Q: A loop methionine offers its greasy side chain at this site on the Stage III sporulation protein AA AAA+ ATPase domain-containing protein from a Tissierellia bacterium.

The target is: MKLDSISIYDNVLEYICLELSRPLGKIQNKYKENIEEIRLRTGMPLNVYLKGGNYFVSLDGELSKNVEKALLVKPDYIHKTFQLISNYSIYAFQEEIKNGFITLKGGHRVGIGGKVLYGSGGIETIRNISSLNIRIAREKIGISNNIIQYIIDYNTSISKTSVLIPILC

The starting 80-residue minibinder is: MDEERLIRLARNMIRNYQEYRETGDEEAAERALGYYLRFFRVYYGDEDLDINFDFEDEEDFKNYLLFAYYPAKEFEREQQ

In silico complex, binder last:
């Protein structure tokens, strides 16, 4: 038995802070099953990616092409969401951060944008993270034929500054 | 004191966004973005916020500017 598309979506919301997961949970079920990405960009409107387009999300969970009622993604929301994500993936966290993404239970990928500072024992700070792009993993015919590539660009020269993860469409 | 700073930033963002809409001047759009980012950093008290986003396309950029314009206008109105 596999999870249905709505349950898969709702499971992903467990990794997202309440200020965002509540509006995202109010989205109508017919849209939840088609959402492929949840984009959290500091200072920008909350948006989700369905087949064929970006839609902005209001406090009431309404989807729109118009940003007017879109919920602002505040810096604290990014911080809280990353704390939820990292608590579930502690051991894989160091290795996956070096690759520029975190894999959640169920195969979902979280792309990380911003600066993550490393210390002797791992990540020293997360206040420099500015974006989280959550790609929802769903079973598809031919899933081994990936259409989407994750591109990781490391500053590997011991710069101590950043891992920038560009997200390609 | 931060309030006076926020008002100046909001007014400058609004002015440059309106110039962009009226003339299509991309330099005005960049200035509007710069004022919004400074406004955002001051408003949330974090001058070290590193906001580096690749916009997907011109529509994404325009939506971001319009999104920034609405709160700037509301903030200015509340200071009347």
């Amino acid at each position: 038995m596999k999870l249905d598309s709505i349950s898969i979506y709702d499971n992903v919301l467990e990794y997202i802070c309440l200020e965002l997961s509540r509006p995202l949970g109010k989205i109508q079920n017919k849209y939840k099953e088609n959402i492929e990405e949840i984009r959290l960009r500091t200072g920008m409107p909350l948006n989700v990616y369905l087949k064929g387009g970006n839609y902005f999300v209001s406090l009431d969970g309404e989807l729109s092409k118009n940003v007017e009622k879109a919920l602002l993604v505040k810096p604290d929301y990014i911080h809280k969401t990353f704390q939820l994500i990292s608590n579930y993936s502690i051991y894989a966290f160091q290795e996956e951060i070096k690759n520029g993404f975190i894999t959640l239970k169920g195969g979902h990928r979280v792309g990380i944008g911003g600066k993550v500072l490393y210390g002797s024992g791992g990540i020293e700070t997360i206040r420099n993270i500015s974006s989280l792009n959550i790609r929802i993993a769903r079973e598809k015919i031919g899933i081994s034929n990936n259409i989407i590539q994750y591109i990781i660009d490391y500053n590997t020269s011991i710069s101590k500054t950043s891992v920038l993860i560009p997200i390609l469409c | 004191m931060d309030e006076e700073r926020l008002i100046r930033l909001a007014r400058n963002m609004i002015r440059n966004y309106q110039e962009y809409r009226e003339t299509g001047d991309e330099e005005a759009a960049e200035r509007a973005l710069g004022y919004y980012l400074r406004f955002f950093r001051v408003y949330y008290g974090d001058e070290d916020l590193d906001i580096n986003f690749d916009f997907e396309d011109e529509e994404d950029f325009k939506n971001y500017l319009l999104f920034a314009y609405y709160p700037a206008k509301e903030f200015e109105r509340e200071q009347q």

How do they meet?

A: Every structure and binding verdict here is a prediction from a modelled interface, not a measurement. That methionine, target M44, touches F53 and F55 in a binder loop and Y64 and F67 on binder helix 3. From binder helix 2, Y36 hydrogen-bonds to the backbone of target G43, while F40 and Y44 lean on target P75.

Q: What do the binder mutations L49M and Y70P do in the first round?

A: The predicted effect is negative. Originally, loop residue L49 meets target P75 and Y70 meets target E68; the variant cannot be placed reliably. Proline may disrupt helix 3, though its effect is not isolated. The starting design remains the baseline.

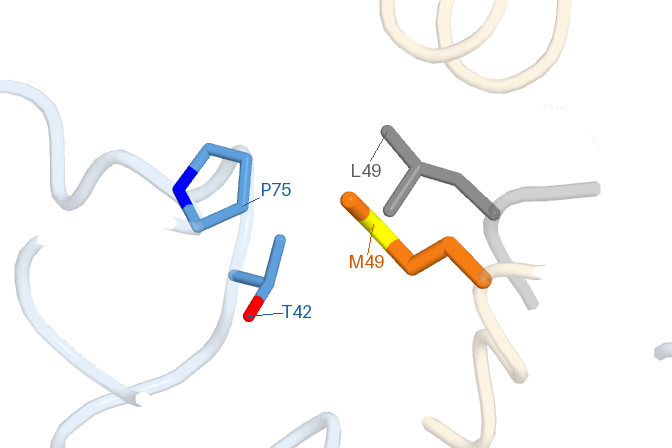
L49M beside target T42 and P75, with the old side chain gray, the new one orange and target residues blue. Here and below, any dashes link polar atoms that lie close in one sampled model; the text counts only contacts that most of the models share.

Q: And Y70L?

A: It ranks higher and becomes the baseline. Leucine rests against target E68 as tyrosine does, but the binder shifts: its I51 reaches target G43 and M44, and its D54 backbone hydrogen-bonds to target R41. The smaller side chain may let helix 3 settle differently.

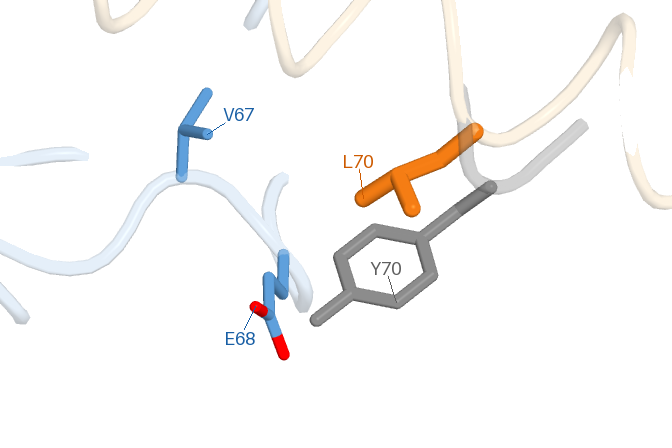
Y70L beside target V67 and E68.

Q: What about E30R, D50L, I51V and F61Y?

A: Predicted binding is far weaker, so the baseline stands. In a shifted pose, L50 reaches target G114, K115 and S130, while the shorter V51 keeps target M44 but loses G43. Binder positions 30 and 61 make no lasting contact before or after, and no single culprit emerges.

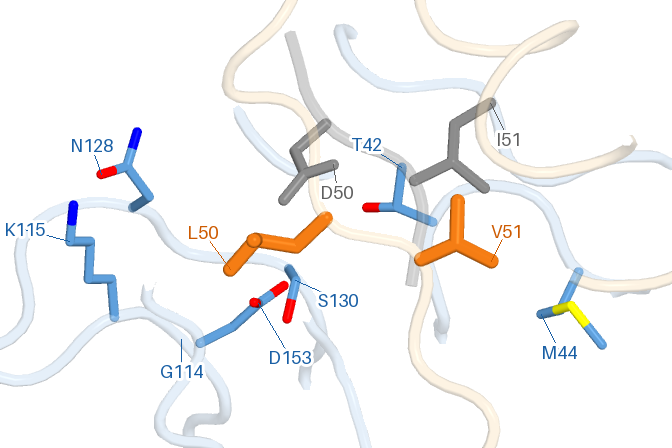
D50L and I51V with target M44, G114, K115 and S130.

Q: How do D48N and P71Q fare?

A: The modelled interface improves greatly, and both join the baseline. Contacts explain little: binder position 48 grazes target N128 either way, Q71 only brushes target L72, and the binder's I51 and D54 lose their links to target G43 and R41. Removing a proline may steady helix 3.

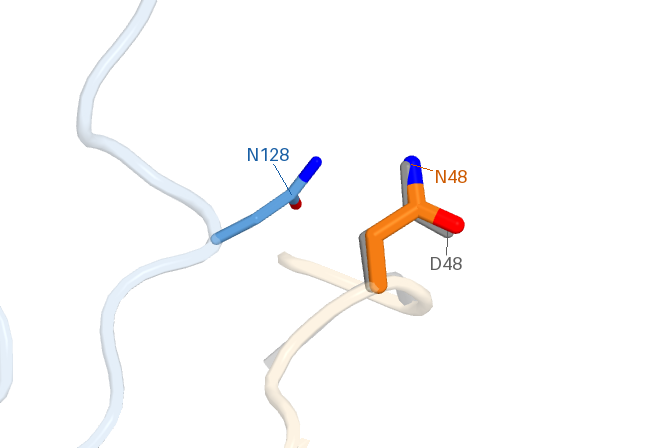
D48N next to target N128.

Q: Next, Y44L, D46M, F53M and L70F?

A: This variant ranks far lower and is dropped. In the baseline, binder F53 lies against target R41, T42, M44, S130 and S131, whereas M53 finds no stable partner. L44 also loses target K74. These losses may outweigh the new contacts of M46 with target P75 and F70 with target V67.

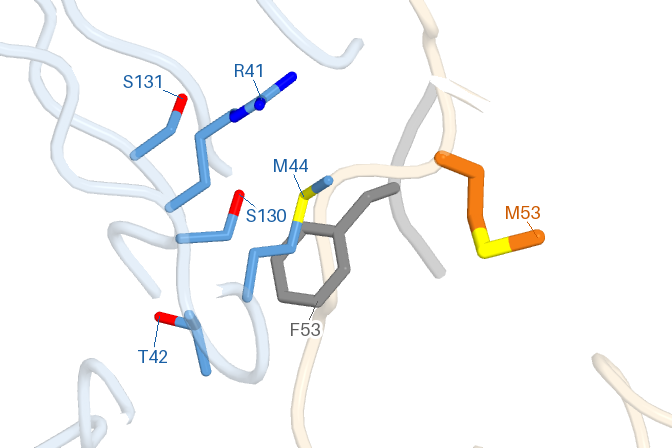
F53M among target R41, T42, M44, S130 and S131.

Q: What comes of D50E, N52P, D60E and N63L?

A: The set is predicted to be beneficial and enters the baseline. Unlike the asparagine, P52 nestles against target R41, T42 and S130, while E50 stays peripheral. On helix 3, E60 preserves the salt bridge to target R41, and L63 replaces a polar side chain against hydrophobic target F56 and V67. A stiffer loop and better-matched packing are plausible reasons, but the credit is shared.

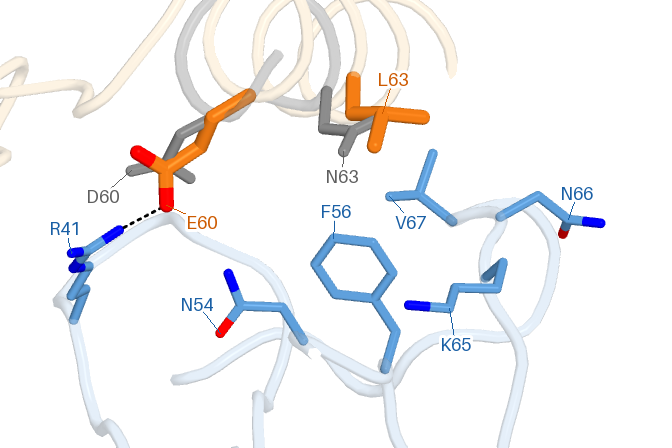
N63L and D60E with target R41, F56 and V67.

Q: And L49M with F67W?

A: The modelled interface deteriorates sharply, so neither is kept. Binder F67 sits among target M44, P45, V67, A70 and L72. Tryptophan adds a hydrogen bond to the target A70 backbone, and M49 adds target T42, but the binder moves and its I51 and F55 leave target M44. The larger ring may fit only at its neighbours' expense.

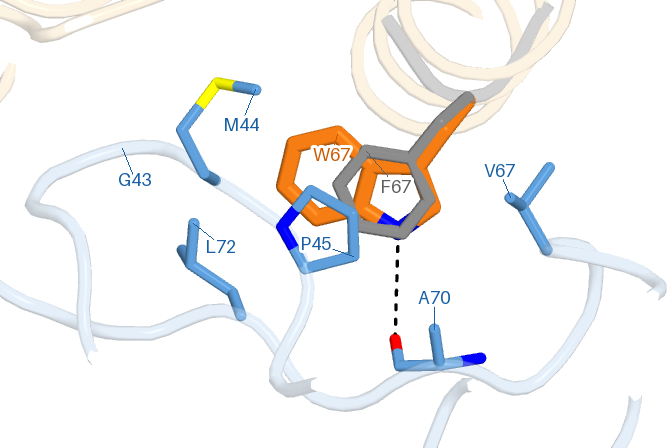
F67W among target M44, P45, V67, A70 and L72, with the old binder overlaid on the new pose.

Q: How about L49K, F53H, Y64N and F67Y?

A: They are predicted to be strongly deleterious and are discarded. No dependable complex emerges. All four make hydrophobic contact residues more polar, which probably suits the surface around target M44 and P75 poorly. Baseline Y64 also hydrogen-bonds to target R41, a reach asparagine may lack.

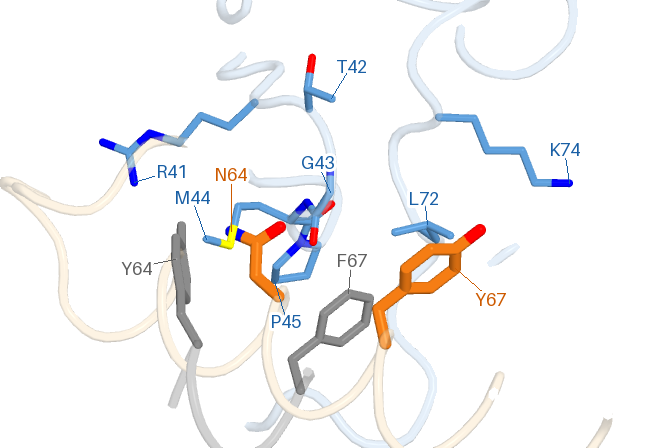
F67Y and Y64N near target R41, M44, P45 and L72, with the variant overlaid on the earlier pose.

Q: What does F53Y do alone?

A: It is predicted to be neutral, leaving the baseline unchanged. By now binder F53 packs only against target M44, and tyrosine merely skims it, so that contact appears to contribute little.

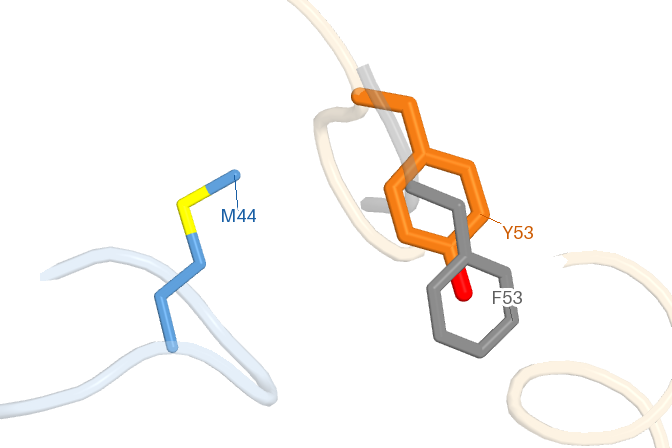
F53Y beside target M44.

Q: And the round with F40Y, L49Q, P52M and Y64R?

A: The predicted effect is strongly negative, and the baseline holds. The variant's position is uncertain, so only the old contacts offer clues. Binder F40 fits against target G43, L72 and P75, where a hydroxyl may be unwelcome. R64 removes a ring covering target M44, P45 and F56, and could repel target R41.

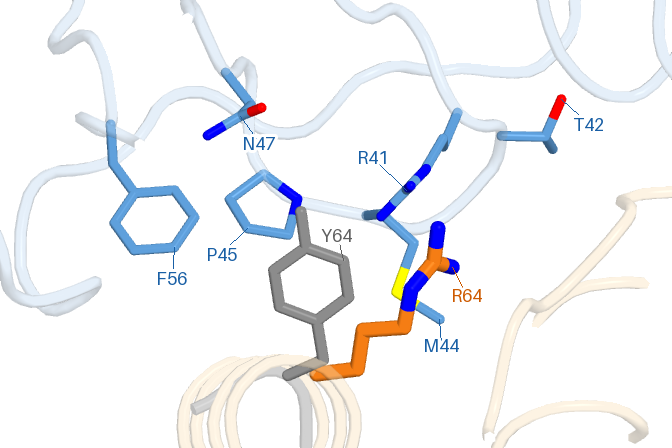
Y64R near target R41, M44, P45 and F56, with the variant superimposed on the earlier pose.

Q: What of Y44L, P52Q, F53Y and L63F?

A: Predicted binding is much weaker, and none is retained. No trustworthy arrangement is found. Since F53Y alone is neutral, suspicion falls on replacing binder Y44 at target P75, P52 at target R41, T42 and S130, or L63 at target F56 and V67.

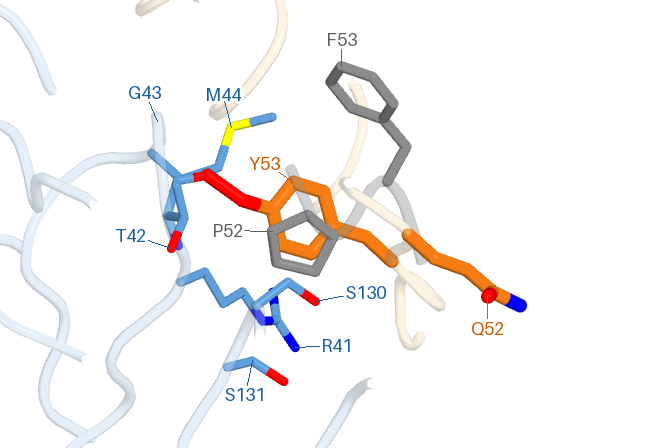
P52Q and F53Y with target R41, T42, M44 and S130.

Q: How does F53L compare?

A: It ranks about level with the baseline, which stays. Leucine makes only glancing contact with target M44, suggesting that this loop position can do without a ring.

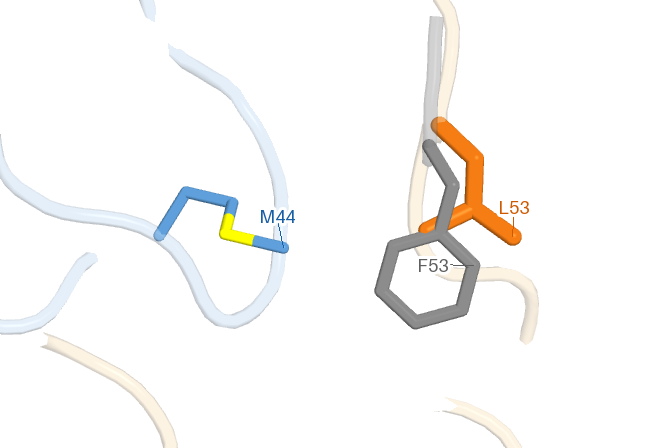
F53L beside target M44.

Q: And E56K with Q71T?

A: Predicted binding is essentially unchanged, and they are not adopted. Binder position 56 loses a faint contact with target R39, while binder E60 gains a salt bridge there, perhaps compensating. T71 grazes target L72 much as glutamine does.

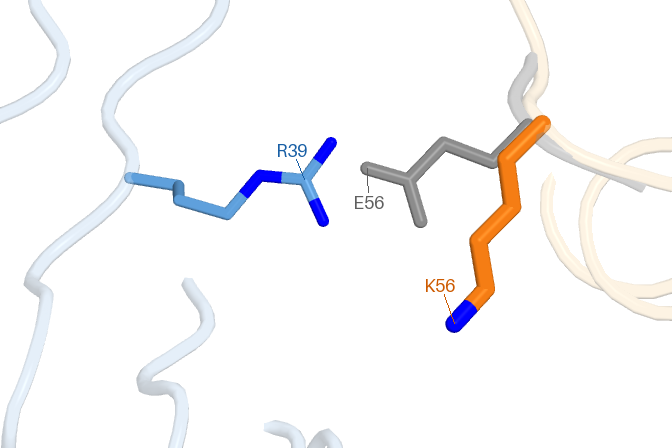
E56K near target R39.

Q: What happens with F67I?

A: It ranks far lower, so F67 stays. Isoleucine still meets target M44, P45, V67 and L72 but misses A70. The pose changes, and despite some new contacts, binder Y36, F40 and I51 lose packing against target G43, L72 and M44, respectively. With the tryptophan round, this suggests that the patch selects for size and shape as well as hydrophobicity.

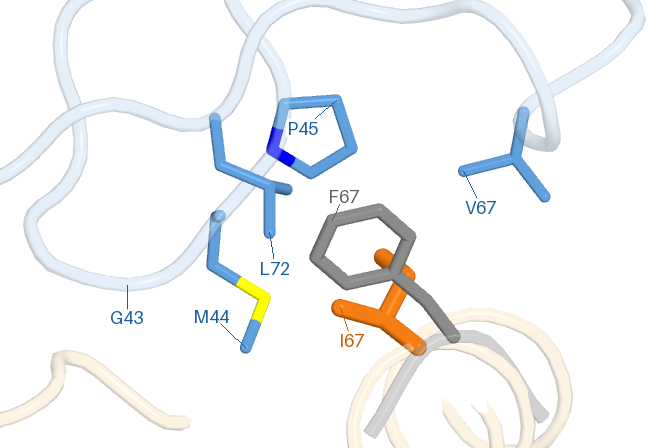
F67I among target M44, P45, V67 and L72, with the old binder superimposed on the new pose.

Q: What about Y36L, F40H, Y64W and L70F?

A: The modelled interface deteriorates severely, with no credible placement, and the set is rejected. Leucine cannot make binder Y36's hydrogen bond to target G43, tryptophan lacks Y64's hydroxyl for target R41, and H40 would bring polarity to target L72 and P75. Any of these could contribute, as could F70.

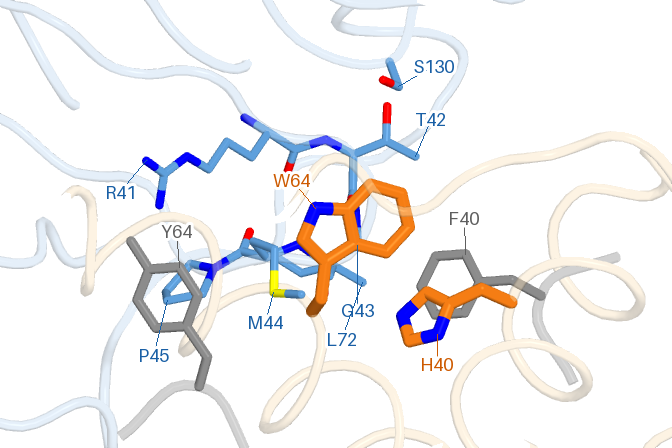
Y64W and F40H near target R41, G43, M44 and L72, with the variant overlaid on the earlier pose.

Q: And L49F, E50D, F53N and E60L?

A: Predicted binding is weaker, so the baseline is kept. L60 trades the salt bridge with target R41 for packing against target N54 and F56, and binder Y64 loses its hydrogen bond to that arginine. Binder positions 53 and 55 leave target M44. New contacts, including F49 with target T42 and the D50 backbone with target S130, apparently fail to compensate.

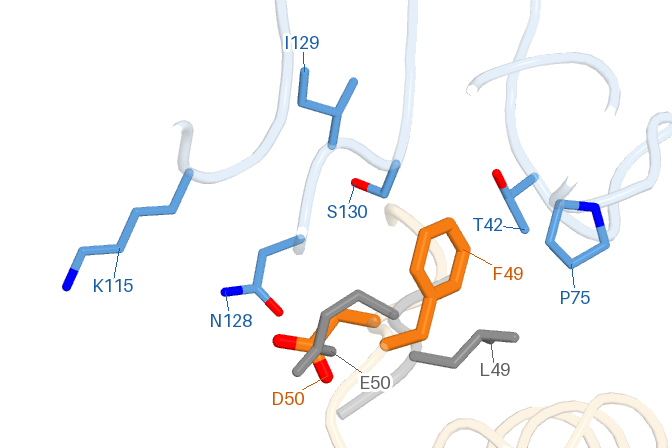
L49F and E50D with target T42, P75 and S130.

Q: Which design ranks highest overall?

A: The one carrying D48N, D50E, N52P, D60E, N63L, Y70L and P71Q. It ranks far above the start, with a confidently predicted interface.

Its sequence is: MDEERLIRLARNMIRNYQEYRETGDEEAAERALGYYLRFFRVYYGDENLEIPFDFEDEEEFKLYLLFAYLQAKEFEREQQ

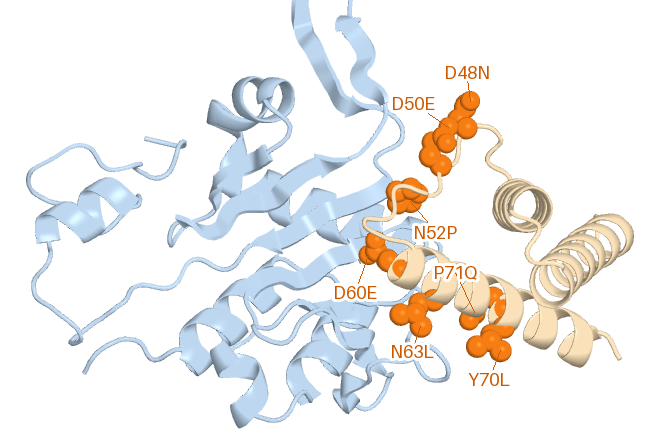
The final complex, with the target pale blue, the binder pale orange and side chains that differ from the start as orange spheres.

Q: So what does this target want from a binder?

A: The predictions favor hydrophobic cover around target M44 and P45, supplied by binder F67 and Y64 with help from I51 and F55. Phenylalanine at 67 has the clearest support, and leucine outranks tyrosine at 70.

Other preferences are inferred from contacts and grouped mutations. Target R41 pairs with an acid at binder position 60 and the hydroxyl of Y64, with P52 alongside. Binder L63 and L66 cover target V67, Y36 bonds to the target G43 backbone, and F40, Y44 and L49 surround target P75.

Binder positions 53, 56 and 71 tolerate some change in the final design. The predictions argue against resizing F67 and, less directly, against proline at 70 or 71, removing the acid at 60, or making the hydrophobic contact residues polar.